# Designing an antibody against a helical, mostly greasy face of a DUF7736 domain

The target is a DUF7736 domain-containing protein from Alphaproteobacteria, possibly a single domain of it. The site is chemically mixed. Glycine, alanine, isoleucine and phenylalanine on helices and a loop make a nonpolar surface with shallow spots. Beside it lie a tryptophan, a threonine, a histidine and two glutamates, along with backbone groups able to hydrogen-bond. A binder must cover the greasy part closely and still satisfy the polar edge.

The binder is an antibody Fv, and each chain is numbered sequentially from its first residue. The structures are computed, and so are the outcomes: each one rests on how a structure prediction model scores the interface, and no experiment has tested any of them.

Target sequence: MDRLTTEQAAIIGAFTGIACGPFSDIHKLAEQRLGRPIWTHEFAIEGVIVQLREAVREDFLAICATPAPEGDGA

Starting antibody sequence: VH: EVKLEESGGGLVQPGGSMKLSCVASGFTSSSYLMNWVRQSPEKGLEWVAEILRFFQVLVTYYAESVKGRFTISSDKSKRSVYLQMNNLRAEDTGIYFCSLVVNGDRYWGQGTLVTVSS VL: QAVVTQESALTTSPGETVTLTCRSSTGAVREGNGANWVQEKPDHLFTGLIGGTSNRLPGVPARFSGSLIGDKAALTITGAQTDDEAIYFCALRYEEYWVFGGGTKLTVL

Predicted structure:
Amino acid sequence: MDRLTTEQAAIIGAFTGIACGPFSDIHKLAEQRLGRPIWTHEFAIEGVIVQLREAVREDFLAICATPAPEGDGA
Amino acid sequence: EVKLEESGGGLVQPGGSMKLSCVASGFTSSSYLMNWVRQSPEKGLEWVAEILRFFQVLVTYYAESVKGRFTISSDKSKRSVYLQMNNLRAEDTGIYFCSLVVNGDRYWGQGTLVTVSS
Amino acid sequence: QAVVTQESALTTSPGETVTLTCRSSTGAVREGNGANWVQEKPDHLFTGLIGGTSNRLPGVPARFSGSLIGDKAALTITGAQTDDEAIYFCALRYEEYWVFGGGTKLTVL
């Protein structure tokens, strides 16, 4: 089974709070997507958490299993 | 009502070890900071160590004066944090407070005294 | 390492407005520094008053307010009471650590 990319792991961590890689990758992603420096204590501030989830929502939804080929559609 | 209860302080010789505990209750957030902060007559209030909980992600930070000697940890139940203190020095003497930071608000325990003396 | 500076002592009278300040050695205090204010009463009793620069903790009287004034964080007590006589600390967050100020002894007489 292939491992997640660093970016996919950070997206999952930022959106779900499940640890799939180091916090430093989540932190870097947060700064990139919120467009400002984010200090680490801000990860315990509700408004920042909401902003981060919104900022990575589409990226998270794009992490999908490849649909199984349609047996009848081919 | 947030409540914090520290324990584990006492007298220890230089070079010794001690483990502090803190039990926290009265909050429901899944993202917060737990701190150890100490007070001494010479240095006032000094932040010592922190564990950031971001849901299932945990990150630890330490003051330079304690790096390599102190370790902060937490129980999977999430209501307890610990401070393992090794190679203790006289300058580590003080009252150690457990402190919770949730959504920017800082709450305090009543402290536990650590005395490092020969 | 950053240094946080507070007035050593201030004196006020019941009913007066007094402002305590909190200065950072690294520059202007901003919202990101998460300024919080803590009251110490005798026997090392610490009570949080203000978090996130301006938010009162639950149960804290409305006479306590927090703000940024110029380059500093500030705690304002509007209508000081004799029971407000205490030591007040501020704490500022930097990237990966907190720094506490030296504390301000407030006398109310």

In the starting model, heavy-chain Leu52, Phe54, Phe55, Val57 and Val59 cover target residues including Gly17, Phe23, Phe43 and Ile49. Heavy-chain Asn103 bonds to the target backbone at Ala44 and Glu46, while the light chain works around Trp39, Thr40 and His41.

## 1. Heavy-chain Leu33Ala

Leu33 sits in CDR-H1, where its side chain rests against target His41. The substitution trims it to a methyl group. Predicted affinity decreases sharply, and the parent sequence stays as it was. Ala33 has no steady contact with the target. Nearby, heavy-chain Leu52 trades Phe43 for Thr40, and light-chain Arg93 loses its hydrogen bond to Thr40. The likely reason is lost nonpolar bulk.

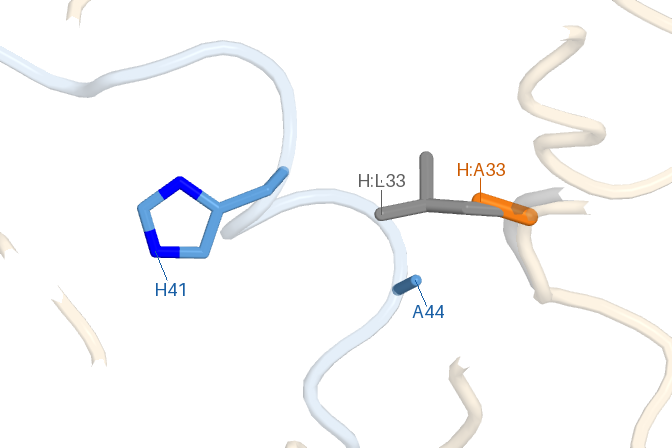
Heavy-chain Leu33Ala beside target His41 and Ala44, with the old side chain gray, the new one orange and the target blue. The close-ups each come from a single predicted structure, whose polar contacts are dashed; only those that persist from model to model count as bonds in the text.

## 2. Heavy-chain Leu52Phe / light-chain Gly32Asp

Leu52, in CDR-H2, lies against target Phe23 and Phe43. Gly32, in CDR-L1, offers a backbone hydrogen bond to His41. This mutant changes both, and its modelled interaction is weaker than the parent's, so neither substitution is kept. Phe52 still covers Phe23 and Phe43 and also reaches Thr40. Asp32 keeps the backbone bond but brings a negative charge near target Glu42, a probable source of repulsion. The two effects are not separated, so Phe52 may share the blame.

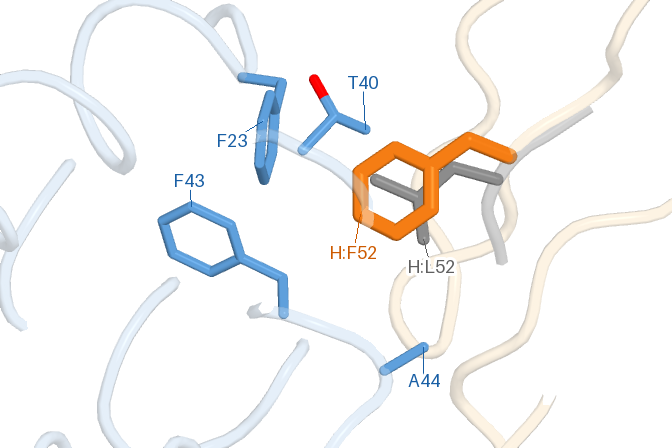
Heavy-chain Leu52Phe with target Phe23, Thr40, Phe43 and Ala44.

## 3. Light-chain Tyr94Val

Tyr94, in CDR-L3, places its ring against target Trp39. Valine is much smaller and has no hydroxyl. The substitution is predicted to be helpful, and it enters the parent sequence. Val94 makes only slight contact with Trp39, and the backbone hydrogen bond from light-chain Glu95 to Thr40 disappears, while light-chain Trp98 now meets His41. One guess is that the smaller side chain lets its neighbours settle better, but the contacts alone do not account for the gain.

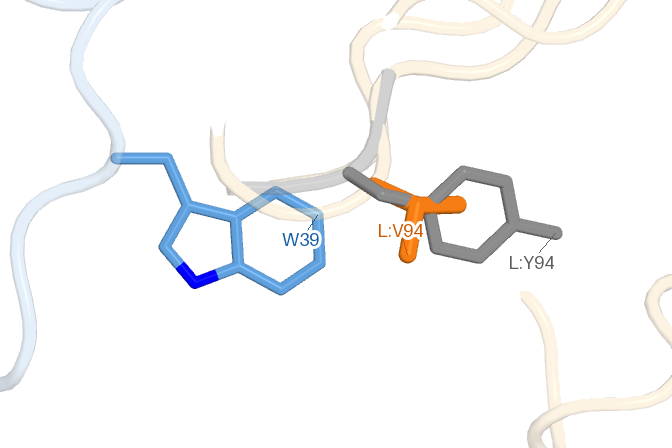
Light-chain Tyr94Val beside target Trp39.

## 4. Heavy-chain Val57Ile / heavy-chain Gly104Leu

In this parent, Val57 of CDR-H2 touches target Ala19, Phe23 and Ile26. Gly104, in CDR-H3, has no side chain and only grazes Ala44 and Ile45. Both positions gain aliphatic bulk. Predicted affinity increases, and both substitutions are carried forward. Ile57 now lies along Gly17, Ile18 and Ala19, and Leu104 covers Ile45. Two hydrogen bonds vanish, from heavy-chain Ser31 to Phe43 and from light-chain Gly32 to His41. Added nonpolar contact probably outweighs them, though this mutant cannot say which substitution matters more.

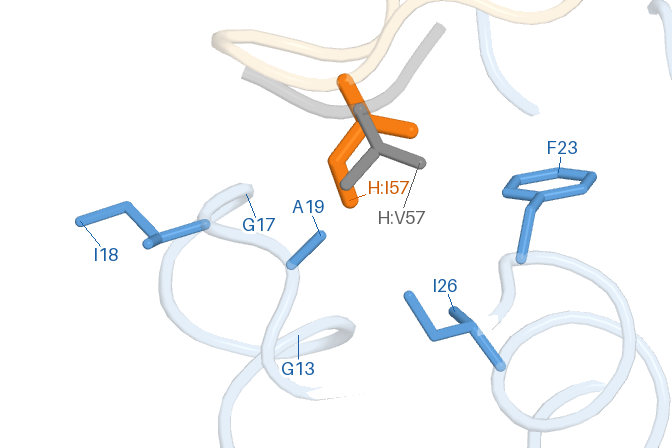
Heavy-chain Val57Ile with target Gly13, Gly17, Ile18, Ala19, Phe23 and Ile26.

## 5. Heavy-chain Asn103Thr / heavy-chain Leu104Met

Asn103, in CDR-H3, pairs backbone to backbone with target Ala44, and its side chain hydrogen-bonds to the backbone of Glu46. Leu104 beside it covers Ile45. With both replaced, the modelled interaction gets much weaker, and the parent sequence is unchanged. Met104 still covers Ile45, but Thr103 keeps only faint contact with Ala44 and Ile45, and both hydrogen bonds are gone. Their loss is the likeliest cause, although Met104 is not tested alone.

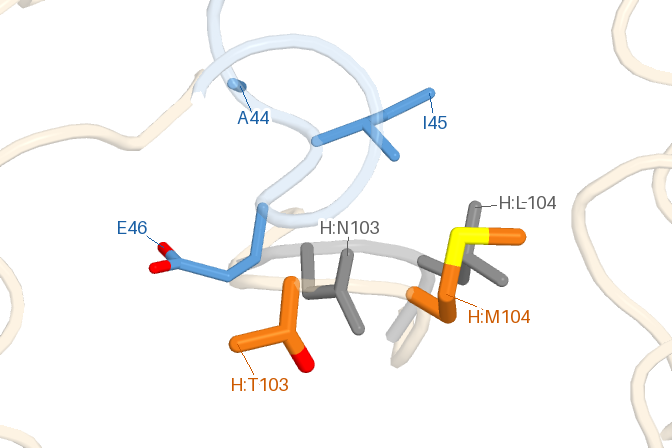
Heavy-chain Asn103Thr and Leu104Met with target Ala44, Ile45 and Glu46.

## 6. Heavy-chain Ser30Gly / heavy-chain Tyr32Asp

Both residues belong to CDR-H1. Ser30 has no steady contact with the target, and Tyr32 only brushes Ala44. The substitutions remove a small polar side chain and turn an aromatic residue into an acid. This pair is predicted to be very harmful and is dropped. The listed contacts hardly explain it: Gly30 still touches nothing, Asp32 still brushes Ala44, and heavy-chain Ser31 even gains a hydrogen bond to the backbone of Phe43. A charge beside nonpolar Ala44 may be unwelcome, but the two changes remain unseparated.

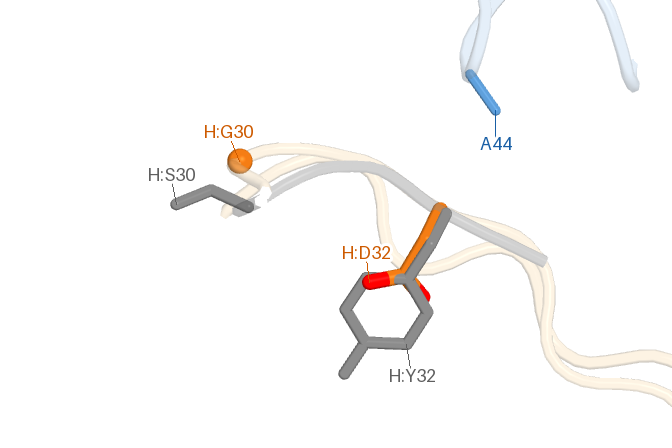
Heavy-chain Ser30Gly and Tyr32Asp near target Ala44.

## 7. Heavy-chain Phe55Trp / heavy-chain Ile57Leu

Phe55 and Ile57 sit close together in CDR-H2. Phe55 covers target Gly17 and Ile49, and Ile57 covers Gly17, Ile18 and Ala19. One substitution enlarges the ring, and the other moves a branch of the aliphatic chain. Predicted affinity falls steeply, and the parent sequence remains. Trp55 touches Thr16 and Gly17 but leaves Ile49, while Leu57 keeps Ala19, gains Phe23 and gives up Gly17 and Ile18. Both side chains probably fit the surface less well, and the share owed to each is unknown.

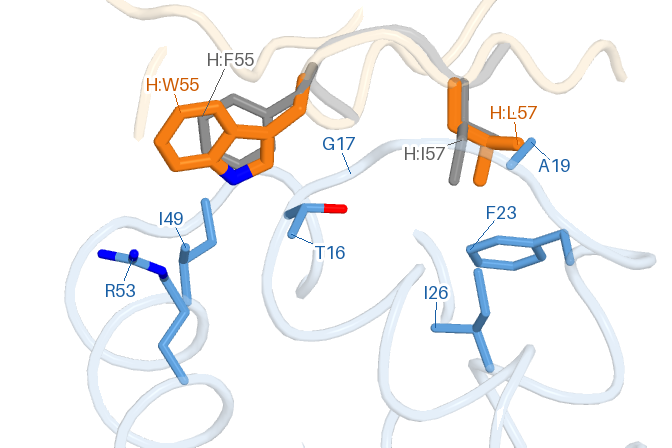
Heavy-chain Phe55Trp and Ile57Leu with target Thr16, Gly17, Ala19, Phe23, Ile26, Ile49 and Arg53.

## 8. Heavy-chain Gln56Asn

Gln56, in CDR-H2, pairs backbone to backbone with target Gly17 and lays its side chain on Ile18. Asparagine keeps the amide on a shorter chain. The substitution is predicted to be harmless, with no clear change either way, and the parent sequence is retained. Asn56 keeps the backbone pairing but loses the contact with Ile18, which suggests that this side-chain contact contributes little.

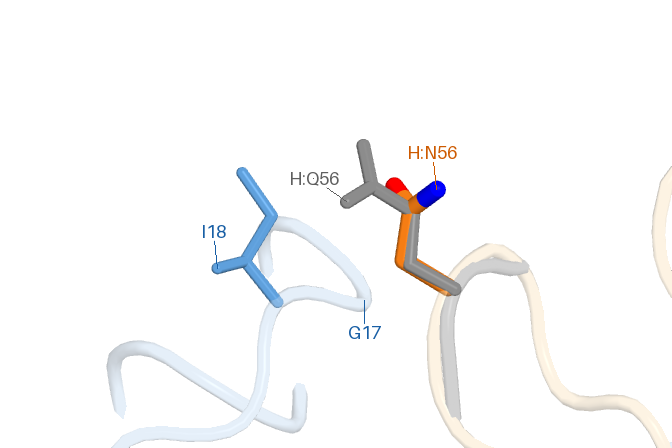
Heavy-chain Gln56Asn with target Gly17 and Ile18.

## 9. Heavy-chain Gln56Asn / heavy-chain Ile57Val

The same Gln56 substitution returns, now joined by a change at Ile57, which covers target Gly17, Ile18 and Ala19. Valine is one carbon shorter. The modelled interaction weakens greatly, and neither substitution is kept. Asn56 loses its backbone pairing with Gly17, and Val57 shifts to Ala19 and Phe23. Since Asn56 alone is predicted to be harmless, the loss points to Ile57, whose extra bulk seems to be needed, at least when Asn56 is its neighbour.

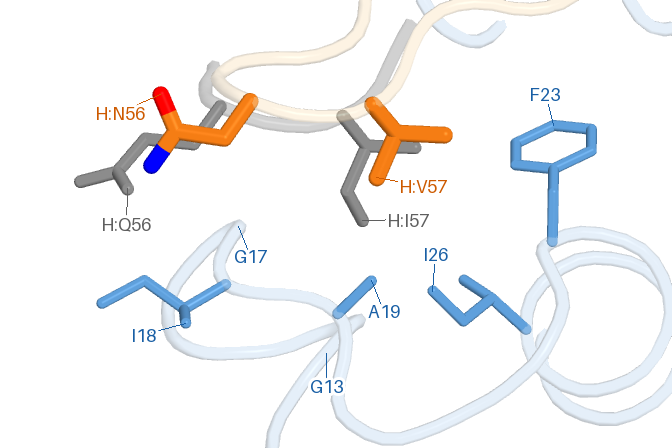
Heavy-chain Gln56Asn and Ile57Val with target Gly13, Gly17, Ile18, Ala19, Phe23 and Ile26.

## 10. Heavy-chain Phe54Met

Phe54, in CDR-H2, sets its ring among target Gly17, Phe43 and Ile49. Methionine is nonpolar too, but flexible and not aromatic. This mutant has lower predicted affinity than the parent and is set aside. Met54 reaches Ala14 and Ile49 and loses Gly17 and Phe43. New contacts from heavy-chain Ser29 and Asn103 to Glu46 do not make up for it. The flat aromatic ring is probably what is missed.

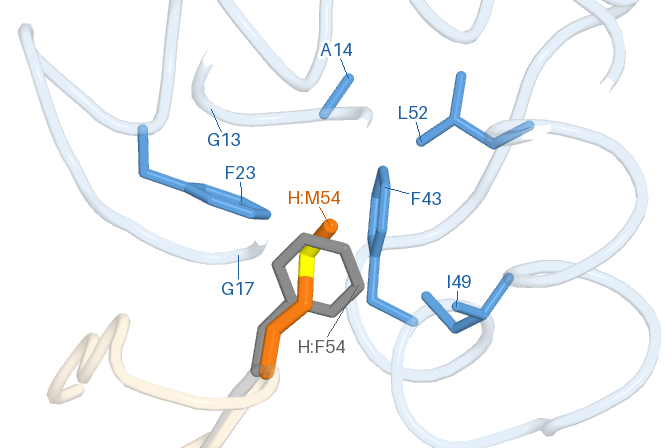
Heavy-chain Phe54Met with target Gly13, Ala14, Gly17, Phe23, Phe43, Ile49 and Leu52.

## 11. Heavy-chain Gln56Leu

Gln56 again pairs through its backbone with target Gly17 and rests on Ile18. Leucine swaps the polar amide for a purely greasy side chain. Predicted affinity is essentially level with the parent's, and the sequence carried forward keeps glutamine. Leu56 preserves both contacts. The side chain's polarity appears to matter little here.

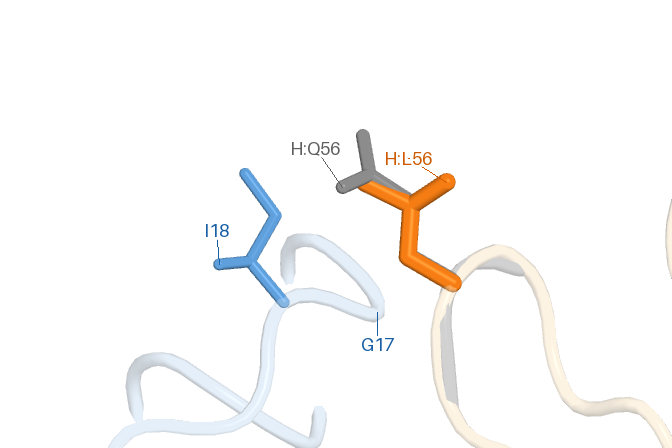
Heavy-chain Gln56Leu with target Gly17 and Ile18.

## 12. Light-chain Gly32Gln

In the current parent, Gly32 of CDR-L1 makes only light contact with target Trp39 and His41. Glutamine adds a long, neutral, polar side chain. The modelled interaction gets stronger, and the substitution joins the parent sequence. Gln32 hydrogen-bonds to Glu42 and to the backbone of Pro37, lies against Trp39, and makes a backbone hydrogen bond to His41. Light-chain Glu95 also pairs with the backbone of Thr40. An uncharged side chain that can hydrogen-bond plausibly suits the acidic neighbour.

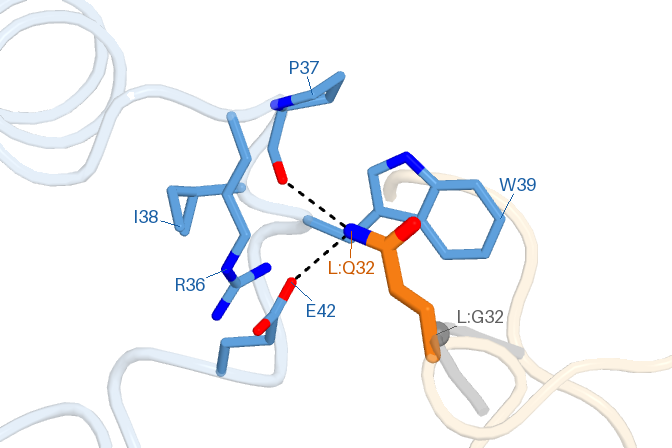
Light-chain Gly32Gln with target Arg36, Pro37, Ile38, Trp39 and Glu42.

## 13. Heavy-chain Leu33Ile

Leu33 now touches both target His41 and Ala44. Isoleucine has the same number of carbons, branched differently. The predicted outcome barely moves, and leucine stays in the parent sequence. Ile33 holds both contacts, although heavy-chain Leu52 loses Phe23. Similar nonpolar bulk probably explains the tolerance, in contrast to alanine at this position.

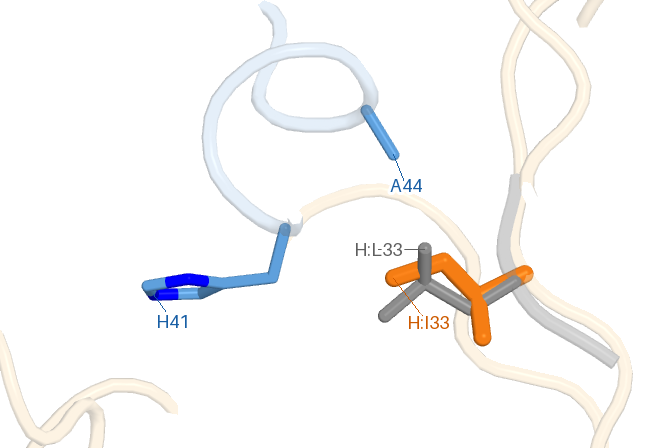
Heavy-chain Leu33Ile with target His41 and Ala44.

## 14. Heavy-chain Phe54Leu

Phe54 here rests on target Gly17 and Phe43. Leucine keeps the position greasy but removes the ring. The substitution is predicted to be harmful, and phenylalanine is retained. Leu54 keeps Phe43 and picks up Ile49 but no longer meets Gly17. As with methionine, an aliphatic side chain seems a poor stand-in for the aromatic one.

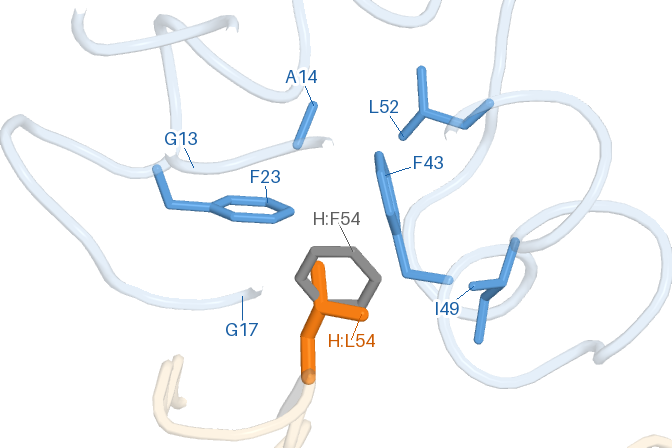
Heavy-chain Phe54Leu with target Gly13, Ala14, Gly17, Phe23, Phe43, Ile49 and Leu52.

## 15. Light-chain Gln32Trp

Gln32 bonds to target Glu42 and to the backbone of Pro37, lies against Trp39, and uses its own backbone to reach His41. Tryptophan exchanges the amide for a large aromatic surface. Predicted affinity decreases, so glutamine stays. Trp32 keeps only the Trp39 contact, and light-chain Glu95 loses Trp39 and its hydrogen bonds to Thr40. More aromatic surface probably does not repay the lost hydrogen bonds.

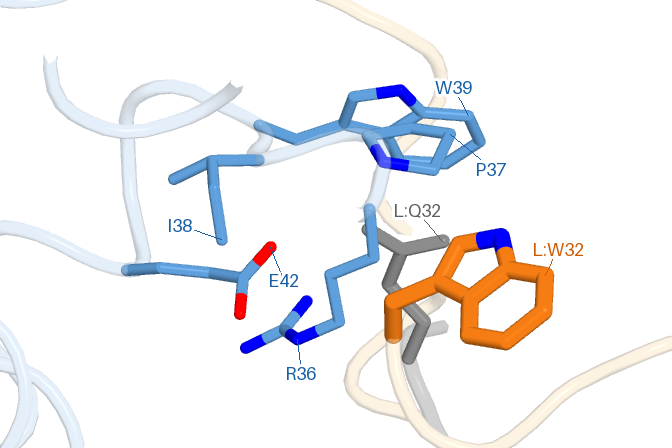
Light-chain Gln32Trp with target Arg36, Pro37, Ile38, Trp39 and Glu42.

## 16. Light-chain Glu95Lys

Glu95, in CDR-L3, touches target Trp39 and hydrogen-bonds to Thr40 through its backbone. Lysine reverses the charge. The change is predicted to be harmless, without a clear gain, and the parent sequence keeps glutamate. Lys95 makes every one of the same contacts. That fits a position that works mainly through its backbone, where side-chain charge counts for little.

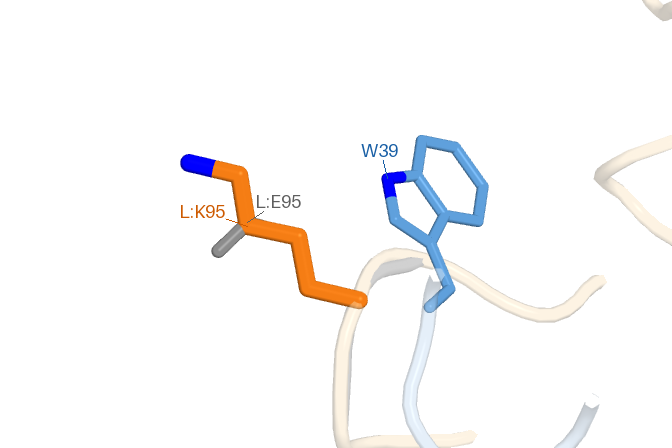
Light-chain Glu95Lys beside target Trp39.

## 17. Heavy-chain Phe54Met

This substitution comes back in a parent that now carries light-chain Gln32. Phe54 touches target Gly17 and Phe43. The modelled interaction is again weaker, and phenylalanine stays. Met54 meets Phe43 and Ile49 this time, but not Gly17, and heavy-chain Asn103 loses its backbone pairing with Ala44. Losing the aromatic ring remains the simplest explanation.

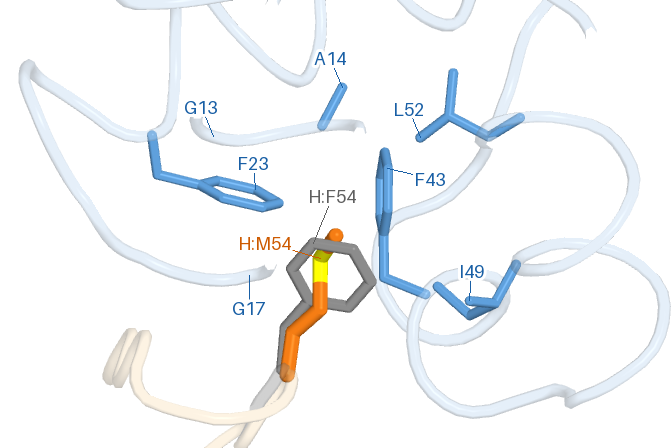
Heavy-chain Phe54Met, in the later parent, with target Gly13, Ala14, Gly17, Phe23, Phe43, Ile49 and Leu52.

## 18. Light-chain Val94Ile

Val94 makes slight contact with target Trp39. Isoleucine adds one carbon. Predicted affinity shows no clear change, and valine is kept. Ile94 touches Trp39 just as lightly. Light-chain Glu95 loses its hydrogen bonds to Thr40, while heavy-chain Phe54 gains Ile49. Small aliphatic side chains seem interchangeable here.

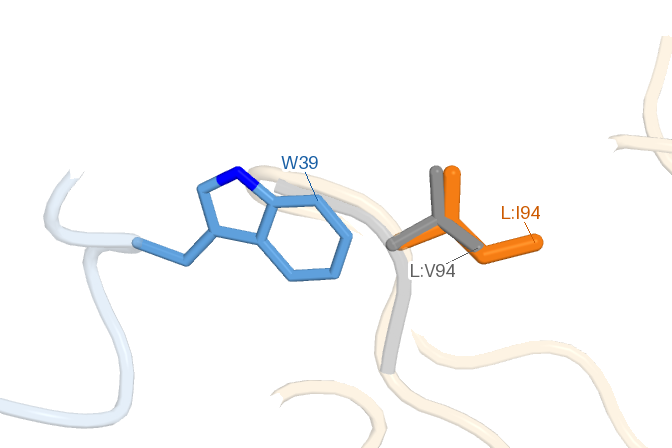
Light-chain Val94Ile beside target Trp39.

## The best sequence

The best design is the parent sequence as it now stands, with heavy-chain Val57Ile / Gly104Leu and light-chain Gly32Gln / Tyr94Val. Its predicted affinity is far higher than the starting antibody's, and the model is confident about the interface.

Final antibody sequence: VH: EVKLEESGGGLVQPGGSMKLSCVASGFTSSSYLMNWVRQSPEKGLEWVAEILRFFQILVTYYAESVKGRFTISSDKSKRSVYLQMNNLRAEDTGIYFCSLVVNLDRYWGQGTLVTVSS VL: QAVVTQESALTTSPGETVTLTCRSSTGAVREQNGANWVQEKPDHLFTGLIGGTSNRLPGVPARFSGSLIGDKAALTITGAQTDDEAIYFCALRVEEYWVFGGGTKLTVL

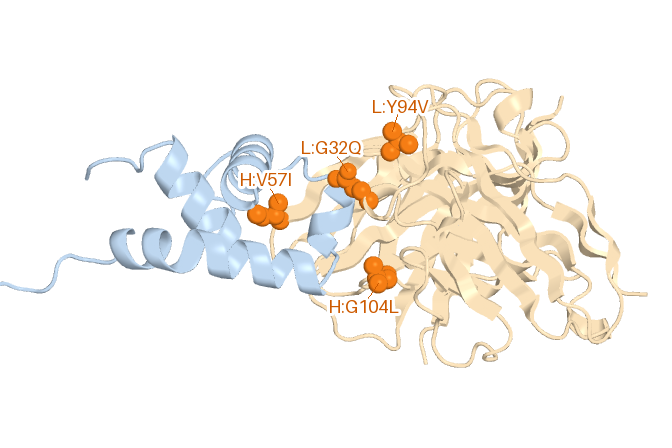
The whole final complex, with the target pale blue, the binder pale orange, and the side chains that differ from the start shown as orange spheres.

## What this target wants from a binder

The predictions favor a greasy heavy-chain core with a polar light-chain edge. At heavy-chain 33, leucine or isoleucine serves beside His41 and Ala44, and alanine is too small. Heavy-chain 54 wants phenylalanine near Gly17 and Phe43, since leucine and methionine both fall short. Heavy-chain 57 favors isoleucine along Gly17, Ile18 and Ala19. Valine looks inferior, and leucine is doubtful because it was tested only together with Trp55.

Asparagine at heavy-chain 103 appears valuable for its hydrogen bonds at Ala44 and Glu46, though its replacement was tested only alongside Met104. Leucine at 104 covers Ile45 and belongs to a helpful pair, but its own share is unknown. Heavy-chain 56 is forgiving: asparagine and leucine are each predicted to be harmless alone.

On the light chain, position 32 favors glutamine, which can hydrogen-bond near Glu42 without adding negative charge. Tryptophan there gives up those bonds, and aspartate is suspect, though it was tested only with heavy-chain Phe52. Position 94 prefers valine or isoleucine to tyrosine, and position 95 tolerates either charge.

The things to avoid, then, are trimming the greasy core, replacing the aromatic ring at heavy-chain 54, and placing an acid near Glu42. Changing heavy-chain Ser30 and Tyr32 together also looks costly, for reasons the contacts do not reveal.